Mutants of a minibinder against a bacterial DUF4258 domain-containing protein

The target is a bacterial DUF4258 domain-containing protein, with this sequence: MSDVPGHLRASDAKKRIRCIQKDGWVLFSRHAEDEMRKDELSLRDVENVLRGGVVREPEWENGSWRYHVETSKIRVVIAFRDENTLVVVTAMRRNR

The starting minibinder has 89 residues: MTINEHIDNFKKQFLDVANGGDPLSKMYGDPNEIFVNLVRKFISRMEKKFSPETVAKLMAAYEKVMASGLTDAEELGKLFKEEAKKAVN

Folding the sequences together gives this model.
Amino acid sequence: MSDVPGHLRASDAKKRIRCIQKDGWVLFSRHAEDEMRKDELSLRDVENVLRGGVVREPEWENGSWRYHVETSKIRVVIAFRDENTLVVVTAMRRNR
Amino acid sequence: MTINEHIDNFKKQFLDVANGGDPLSKMYGDPNEIFVNLVRKFISRMEKKFSPETVAKLMAAYEKVMASGLTDAEELGKLFKEEAKKAVN
Repeated sequence: MSDVPGHLRASDAKKRIRCIQKDGWVLFSRHAEDEMRKDELSLRDVENVLRGGVVREPEWENGSWRYHVETSKIRVVIAFRDENTLVVVTAMRRNR
Repeated sequence: MTINEHIDNFKKQFLDVANGGDPLSKMYGDPNEIFVNLVRKFISRMEKKFSPETVAKLMAAYEKVMASGLTDAEELGKLFKEEAKKAVN
């Protein structure tokens, strides 16, 4: 049960995101940091999206399952490194 | 969780990420960049759970590690754990 599943249904991914925000680790890629600076998104903005946004079914990209987590204004793309760690791959404002 | 347990978990997670070798770990760069990324989140989380005095001690430990000139993941993690635990106990 401690396996690092690469492929979760959206509902299971949402649960894992919630657990990781509470007791795990959210890492930001260099690309995500650059995009956040460009779109003037703070760490708190991304955390709020991960907490309250809609989690889409995963898409396979560049060797990992990616999850889009969205509000009406912001999209955050994540990947799970393991059950306790997620990586923010990018973040952007929607409808700029 | 106690502050000592949080410090232990931080070191464990940092070393795991820095030594991982999977494609996602490469997104952060070298061990120093990974350390800074993770310690900033760690301290931010501790601000929500512990006193400002405890957080100031964690910040002092972080600053000592950054001033050390260390670049190796094992050495960075070890020094932070040692300095943070000494500071808060």

All structures and binding effects here are computed, not measured, and may be mistaken.

The first mutant carries p.Val17Ser in binder helix 1, and it ranks worse than the starting design. Val17 rests against target Leu27 and Arg81, whereas the mutant cannot be placed on the target with confidence. Serine is smaller and polar, so it probably gives up useful nonpolar packing. The starting design remains the current lead.

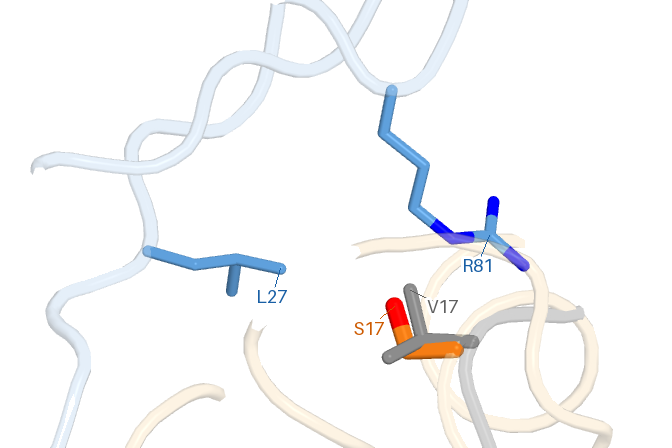
The p.Val17Ser mutant laid onto the earlier pose near target Leu27 and Arg81, with the old side chain gray, the new one orange and target residues blue. The close-ups each come from a single predicted structure, whose polar contacts are dashed; the text counts only contacts that most of the models share.

With p.Leu38Tyr in binder helix 3, predicted affinity decreases. Leu38 sits on a hydrophobic patch formed by target Trp25 and Leu27. The mutant yields no reliable complex, so either the bulk of the ring or its polar hydroxyl could be responsible.

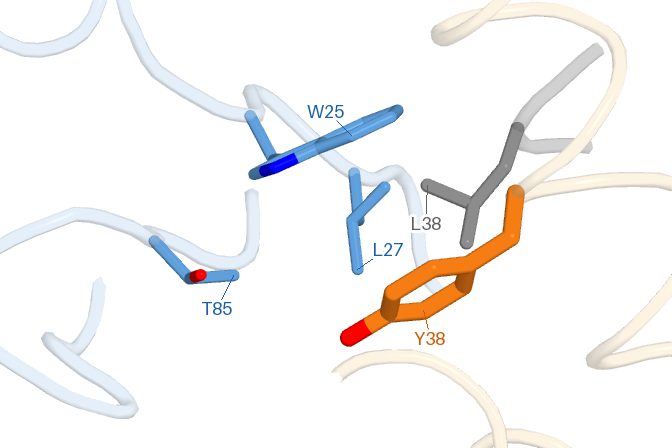
The p.Leu38Tyr site with target Trp25, Leu27 and Thr85.

The mutation p.Arg45Lys, also in helix 3, is expected to hurt binding. Binder Arg45 hydrogen bonds to the backbone of target Gly24, and with lysine the binding arrangement becomes uncertain. Because the positive charge is preserved, the reach or hydrogen-bonding geometry of arginine's guanidinium group may matter more than charge alone.

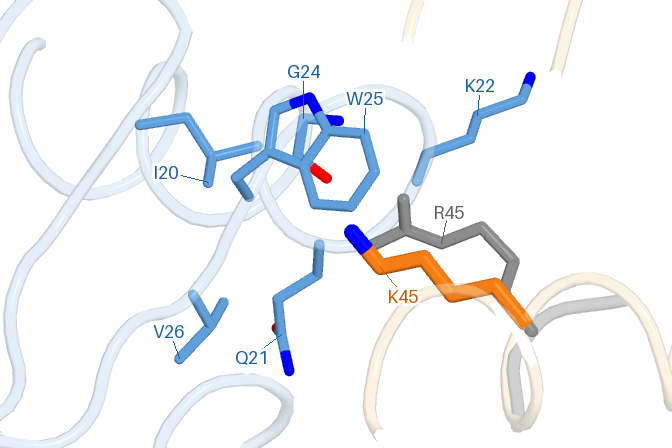
The p.Arg45Lys mutant laid onto the earlier pose, with target Ile20, Gln21, Lys22, Gly24, Trp25 and Val26.

The helix 3 mutant p.Asn37Trp ranks worse than the current lead. Binder Asn37 forms a hydrogen bond with the backbone of target Phe28, and no dependable placement emerges for the mutant. A bulky indole is plausibly a poor substitute for a small amide so close to the target's main chain.

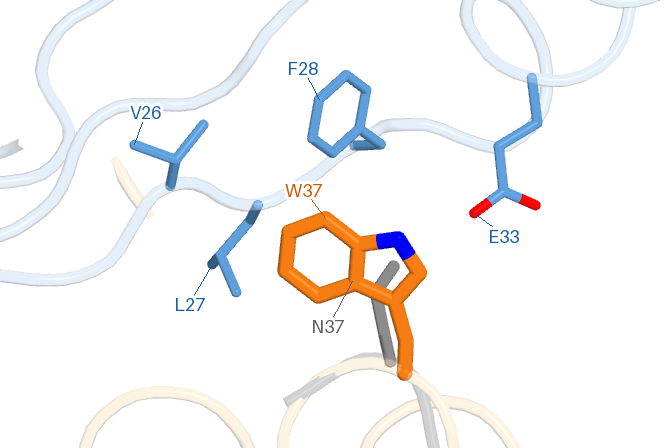
The p.Asn37Trp mutant laid onto the earlier pose, with target Val26, Leu27, Phe28 and Glu33.

Predicted affinity decreases with p.Val17Tyr in helix 1. The valine's contacts with target Leu27 and Arg81 have no trustworthy counterpart in the mutant model. Together with the serine result, this suggests that the site prefers a compact, nonpolar side chain.

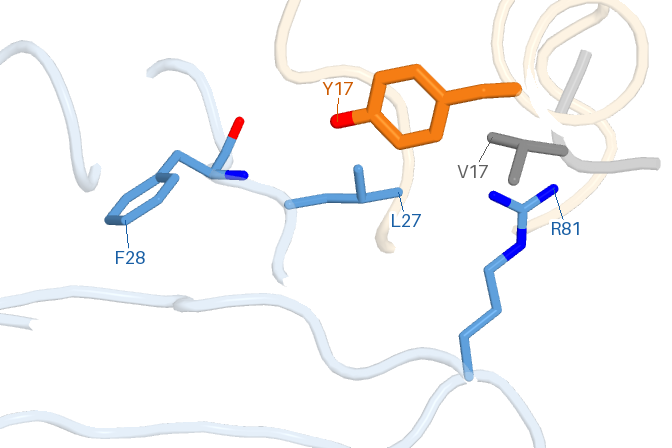
The p.Val17Tyr site with target Leu27, Phe28 and Arg81.

With p.Leu38Phe in helix 3, predicted affinity increases, and this mutant becomes the current lead. Like leucine, phenylalanine lies against target Trp25 and Leu27. Its ring may cover that patch more fully, and the contrast with tyrosine points to the hydroxyl, rather than ring size, as the earlier problem.

Other contacts shift as well. Binder Gln13 moves its hydrogen bond from target Thr85 to Trp25, binder Met27 meets target Val87, and binder Arg45 adds a hydrogen bond to the backbone of target Lys22. Binder Phe10 leaves target Trp25, and binder Asn37 loses its bond to target Phe28.

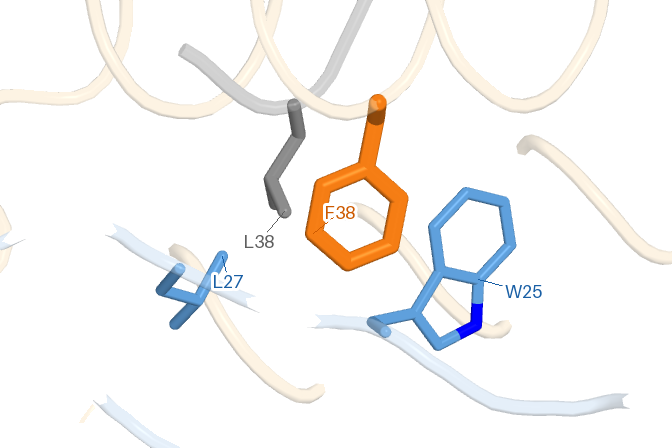
The p.Leu38Phe site with target Trp25 and Leu27.

The mutant p.Gly20Ala, in the loop after binder helix 1, ranks far worse. Gly20 only grazes target Arg81, and the alanine version has no well-defined bound position. So marginal a contact does not explain so large an effect, although a change in loop conformation is possible.

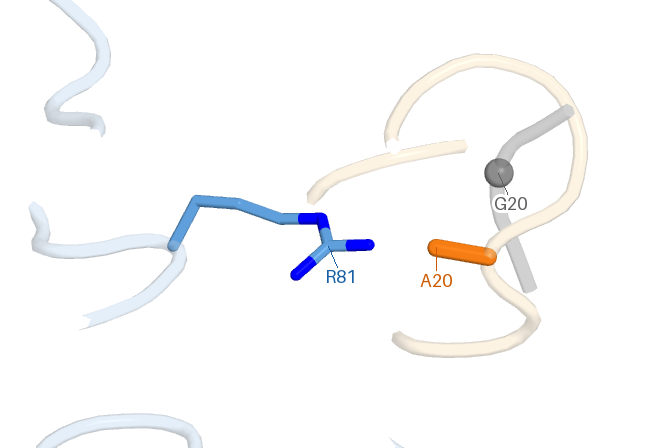
The p.Gly20Ala site with target Arg81.

In helix 3, p.Arg45Asn is expected to hurt binding greatly. In the current lead, Arg45 hydrogen bonds to the backbones of target Lys22 and Gly24 and leans on target Asp23. The mutant's placement is unreliable, but asparagine is probably too short to reach these partners. Neither it nor lysine stands in for arginine.

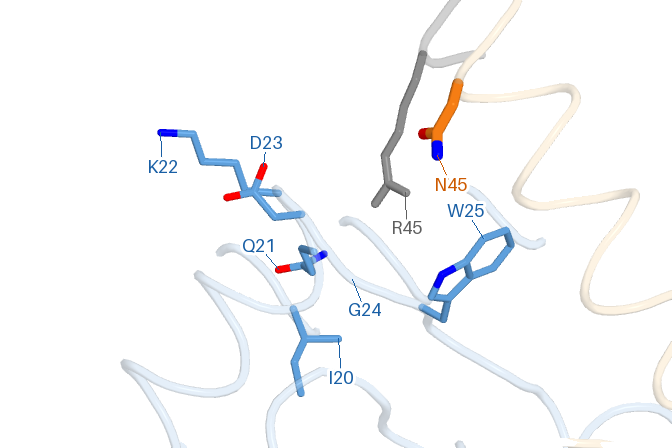
The p.Arg45Asn site with target residues Ile20 through Trp25.

The mutant p.Tyr28Leu, in binder helix 2, ranks far better and is carried forward with Phe38 as the current lead. Tyr28 contacts target Leu27, Arg81 and Val87 and hydrogen bonds to that arginine. Leu28 instead nestles against target Leu27, Phe28 and Val87, all hydrophobic residues.

Binder Ser25 now hydrogen bonds to target Arg81, binder Phe10 returns to target Trp25, and binder Asn37 regains the backbone of target Phe28. In exchange, binder Gln13 loses its bond to target Trp25, and binder Asp22 and Leu24 stop packing against target Arg81 and Val87, respectively. The smaller, nonpolar leucine may let the whole binder seat more favorably.

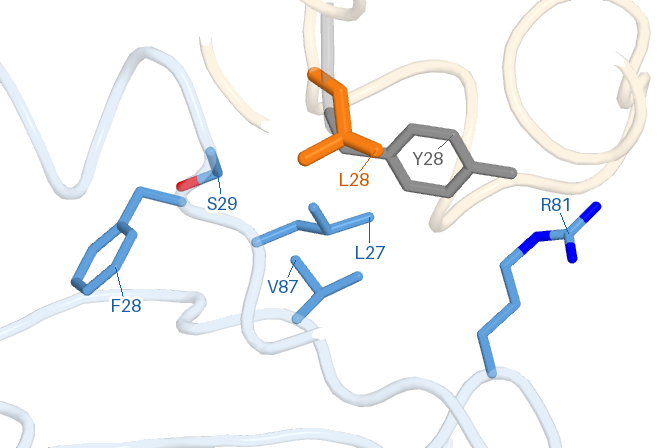
The p.Tyr28Leu site with target Leu27, Phe28, Ser29, Arg81 and Val87.

When p.Val17Tyr is made in this new background, predicted affinity decreases sharply. Binder Tyr17 keeps the valine's contacts with target Leu27 and Arg81 and also reaches target Thr85. These contacts alone do not account for the drop, but the larger ring may crowd a space suited to valine.

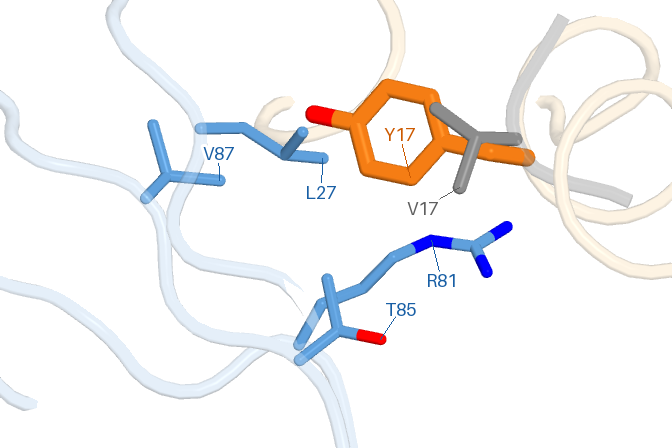
The p.Val17Tyr site with target Leu27, Arg81, Thr85 and Val87.

The mutation p.Glu33Asp in binder helix 3 leaves predicted affinity about the same. Both acids form a salt bridge with target Arg30, and aspartate also packs against it. The charge pairing appears to tolerate a shorter side chain. The current lead keeps glutamate.

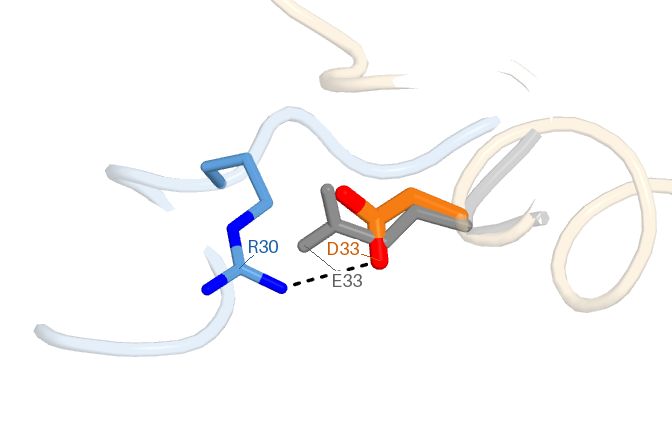
The p.Glu33Asp site with target Arg30.

Further along helix 3, p.Lys41Ser is expected to help binding, and it joins Leu28 and Phe38 in the current lead. Binder Lys41 hydrogen bonds to the backbone of target Gln21, lies against target Trp25 and forms a salt bridge with target Glu47. Serine trades all of these for a hydrogen bond to the backbone of target Val26, in a strand.

Binder Gln13 gains hydrogen bonds to target Asp82 and Thr85, and binder Arg45 settles against target Trp25 while losing a bond to the target Gln21 backbone. Binder Val17 and Leu28 lose contact with target Leu27 and Val87, respectively. A short polar residue may fit against the strand more easily, and cost less to immobilize, than a flexible lysine.

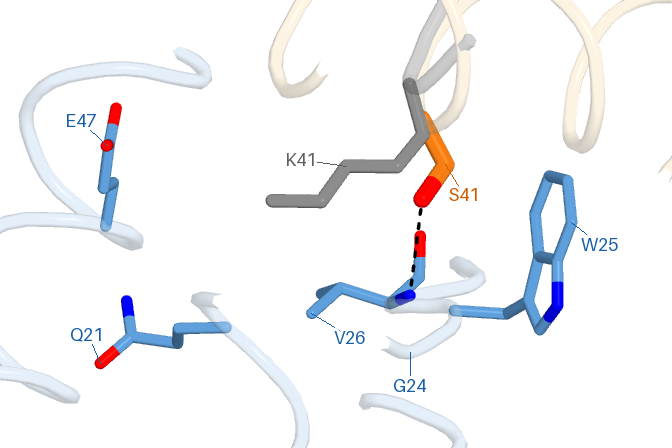
The p.Lys41Ser site with target Gln21, Gly24, Trp25, Val26 and Glu47.

The neighboring mutation p.Phe42Leu ranks about level with the current lead and is not kept. Either side chain touches target Trp25, which suggests that an aromatic ring is not essential here. Binder Ser41 also comes against that tryptophan, and binder Lys49 bonds to the backbone of target Lys22, without a net benefit.

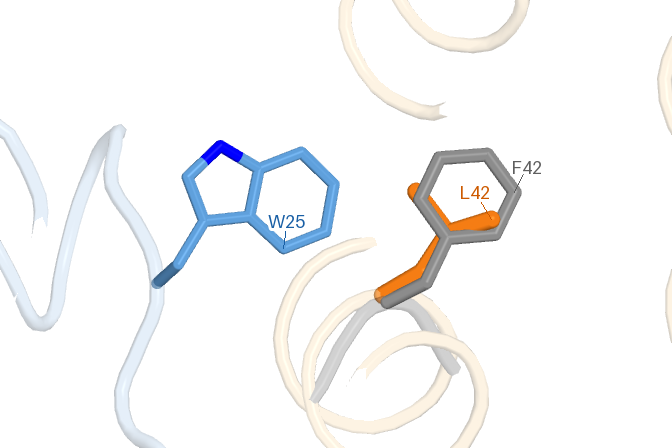
The p.Phe42Leu site with target Trp25.

Predicted affinity is essentially unchanged by p.Gln13Ala in helix 1. Alanine preserves the contact with target Trp25 but lacks glutamine's hydrogen bonds to target Asp82 and Thr85, while binder Lys49 gains one to the target Lys22 backbone. The lost bonds may contribute little or be offset. Gln13 stays.

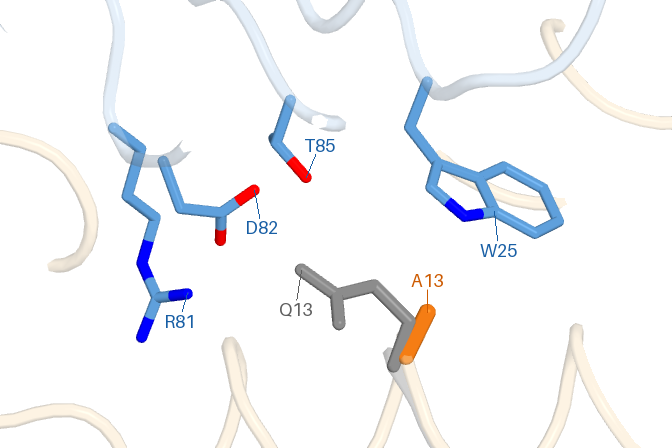
The p.Gln13Ala site with target Trp25, Arg81, Asp82 and Thr85.

The loop mutation p.Gly20Trp is expected neither to help nor to hurt, and glycine is retained. Both residues merely brush target Arg81. Tolerance of tryptophan argues against a simple size limit or a strict need for glycine, so the alanine result, obtained in an earlier background, remains unexplained.

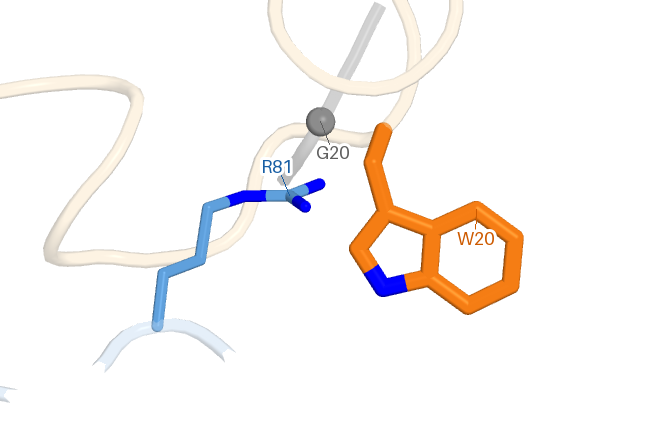
The p.Gly20Trp site with target Arg81.

The mutant p.Asp30Asn, in the loop between binder helices 2 and 3, ranks about the same and is not adopted. Both side chains make only glancing contact with target Arg30, so the negative charge here seems to matter little.

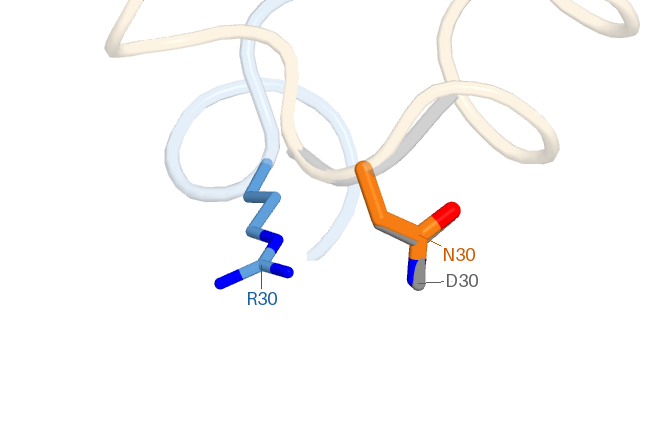
The p.Asp30Asn site with target Arg30.

The best design overall combines p.Tyr28Leu, p.Leu38Phe and p.Lys41Ser. It ranks far better than the start and has a confidently predicted interface. Its sequence is: MTINEHIDNFKKQFLDVANGGDPLSKMLGDPNEIFVNFVRSFISRMEKKFSPETVAKLMAAYEKVMASGLTDAEELGKLFKEEAKKAVN

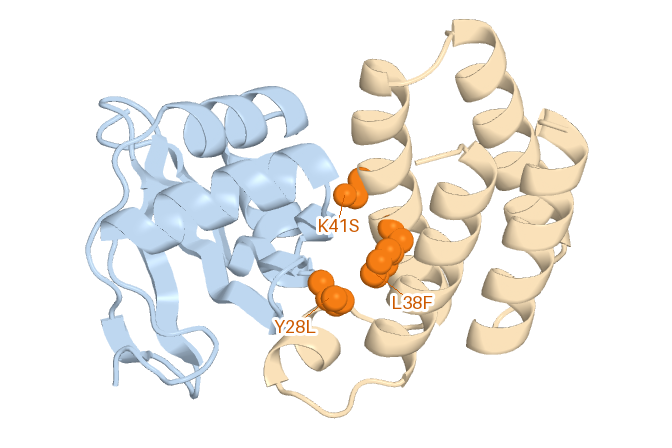
The whole final complex, with the target pale blue, the binder pale orange and the side chains that differ from the start as orange spheres.

The predictions favor a binder that covers target Trp25 and Leu27 with nonpolar side chains of suitable size. On the binder, that means phenylalanine at 38, leucine at 28, and phenylalanine or leucine at 42, with Phe10 alongside. Around this patch, they favor hydrogen bonds to the target backbone, from binder Asn37 to Phe28, from the short binder Ser41 to Val26, and from the long binder Arg45 to Gly24.

In the modelled complex, target Arg81 is held by a compact valine at binder position 17, together with binder Asp16, Asp22, Leu24 and Ser25, while target Arg30 pairs with either acid at binder position 33. Binder positions 13 and 30 tolerate the substitutions tried. The predictions disfavor tyrosine at binder positions 17, 28 and 38, serine at 17, alanine at 20, tryptophan at 37, and lysine or asparagine at 45.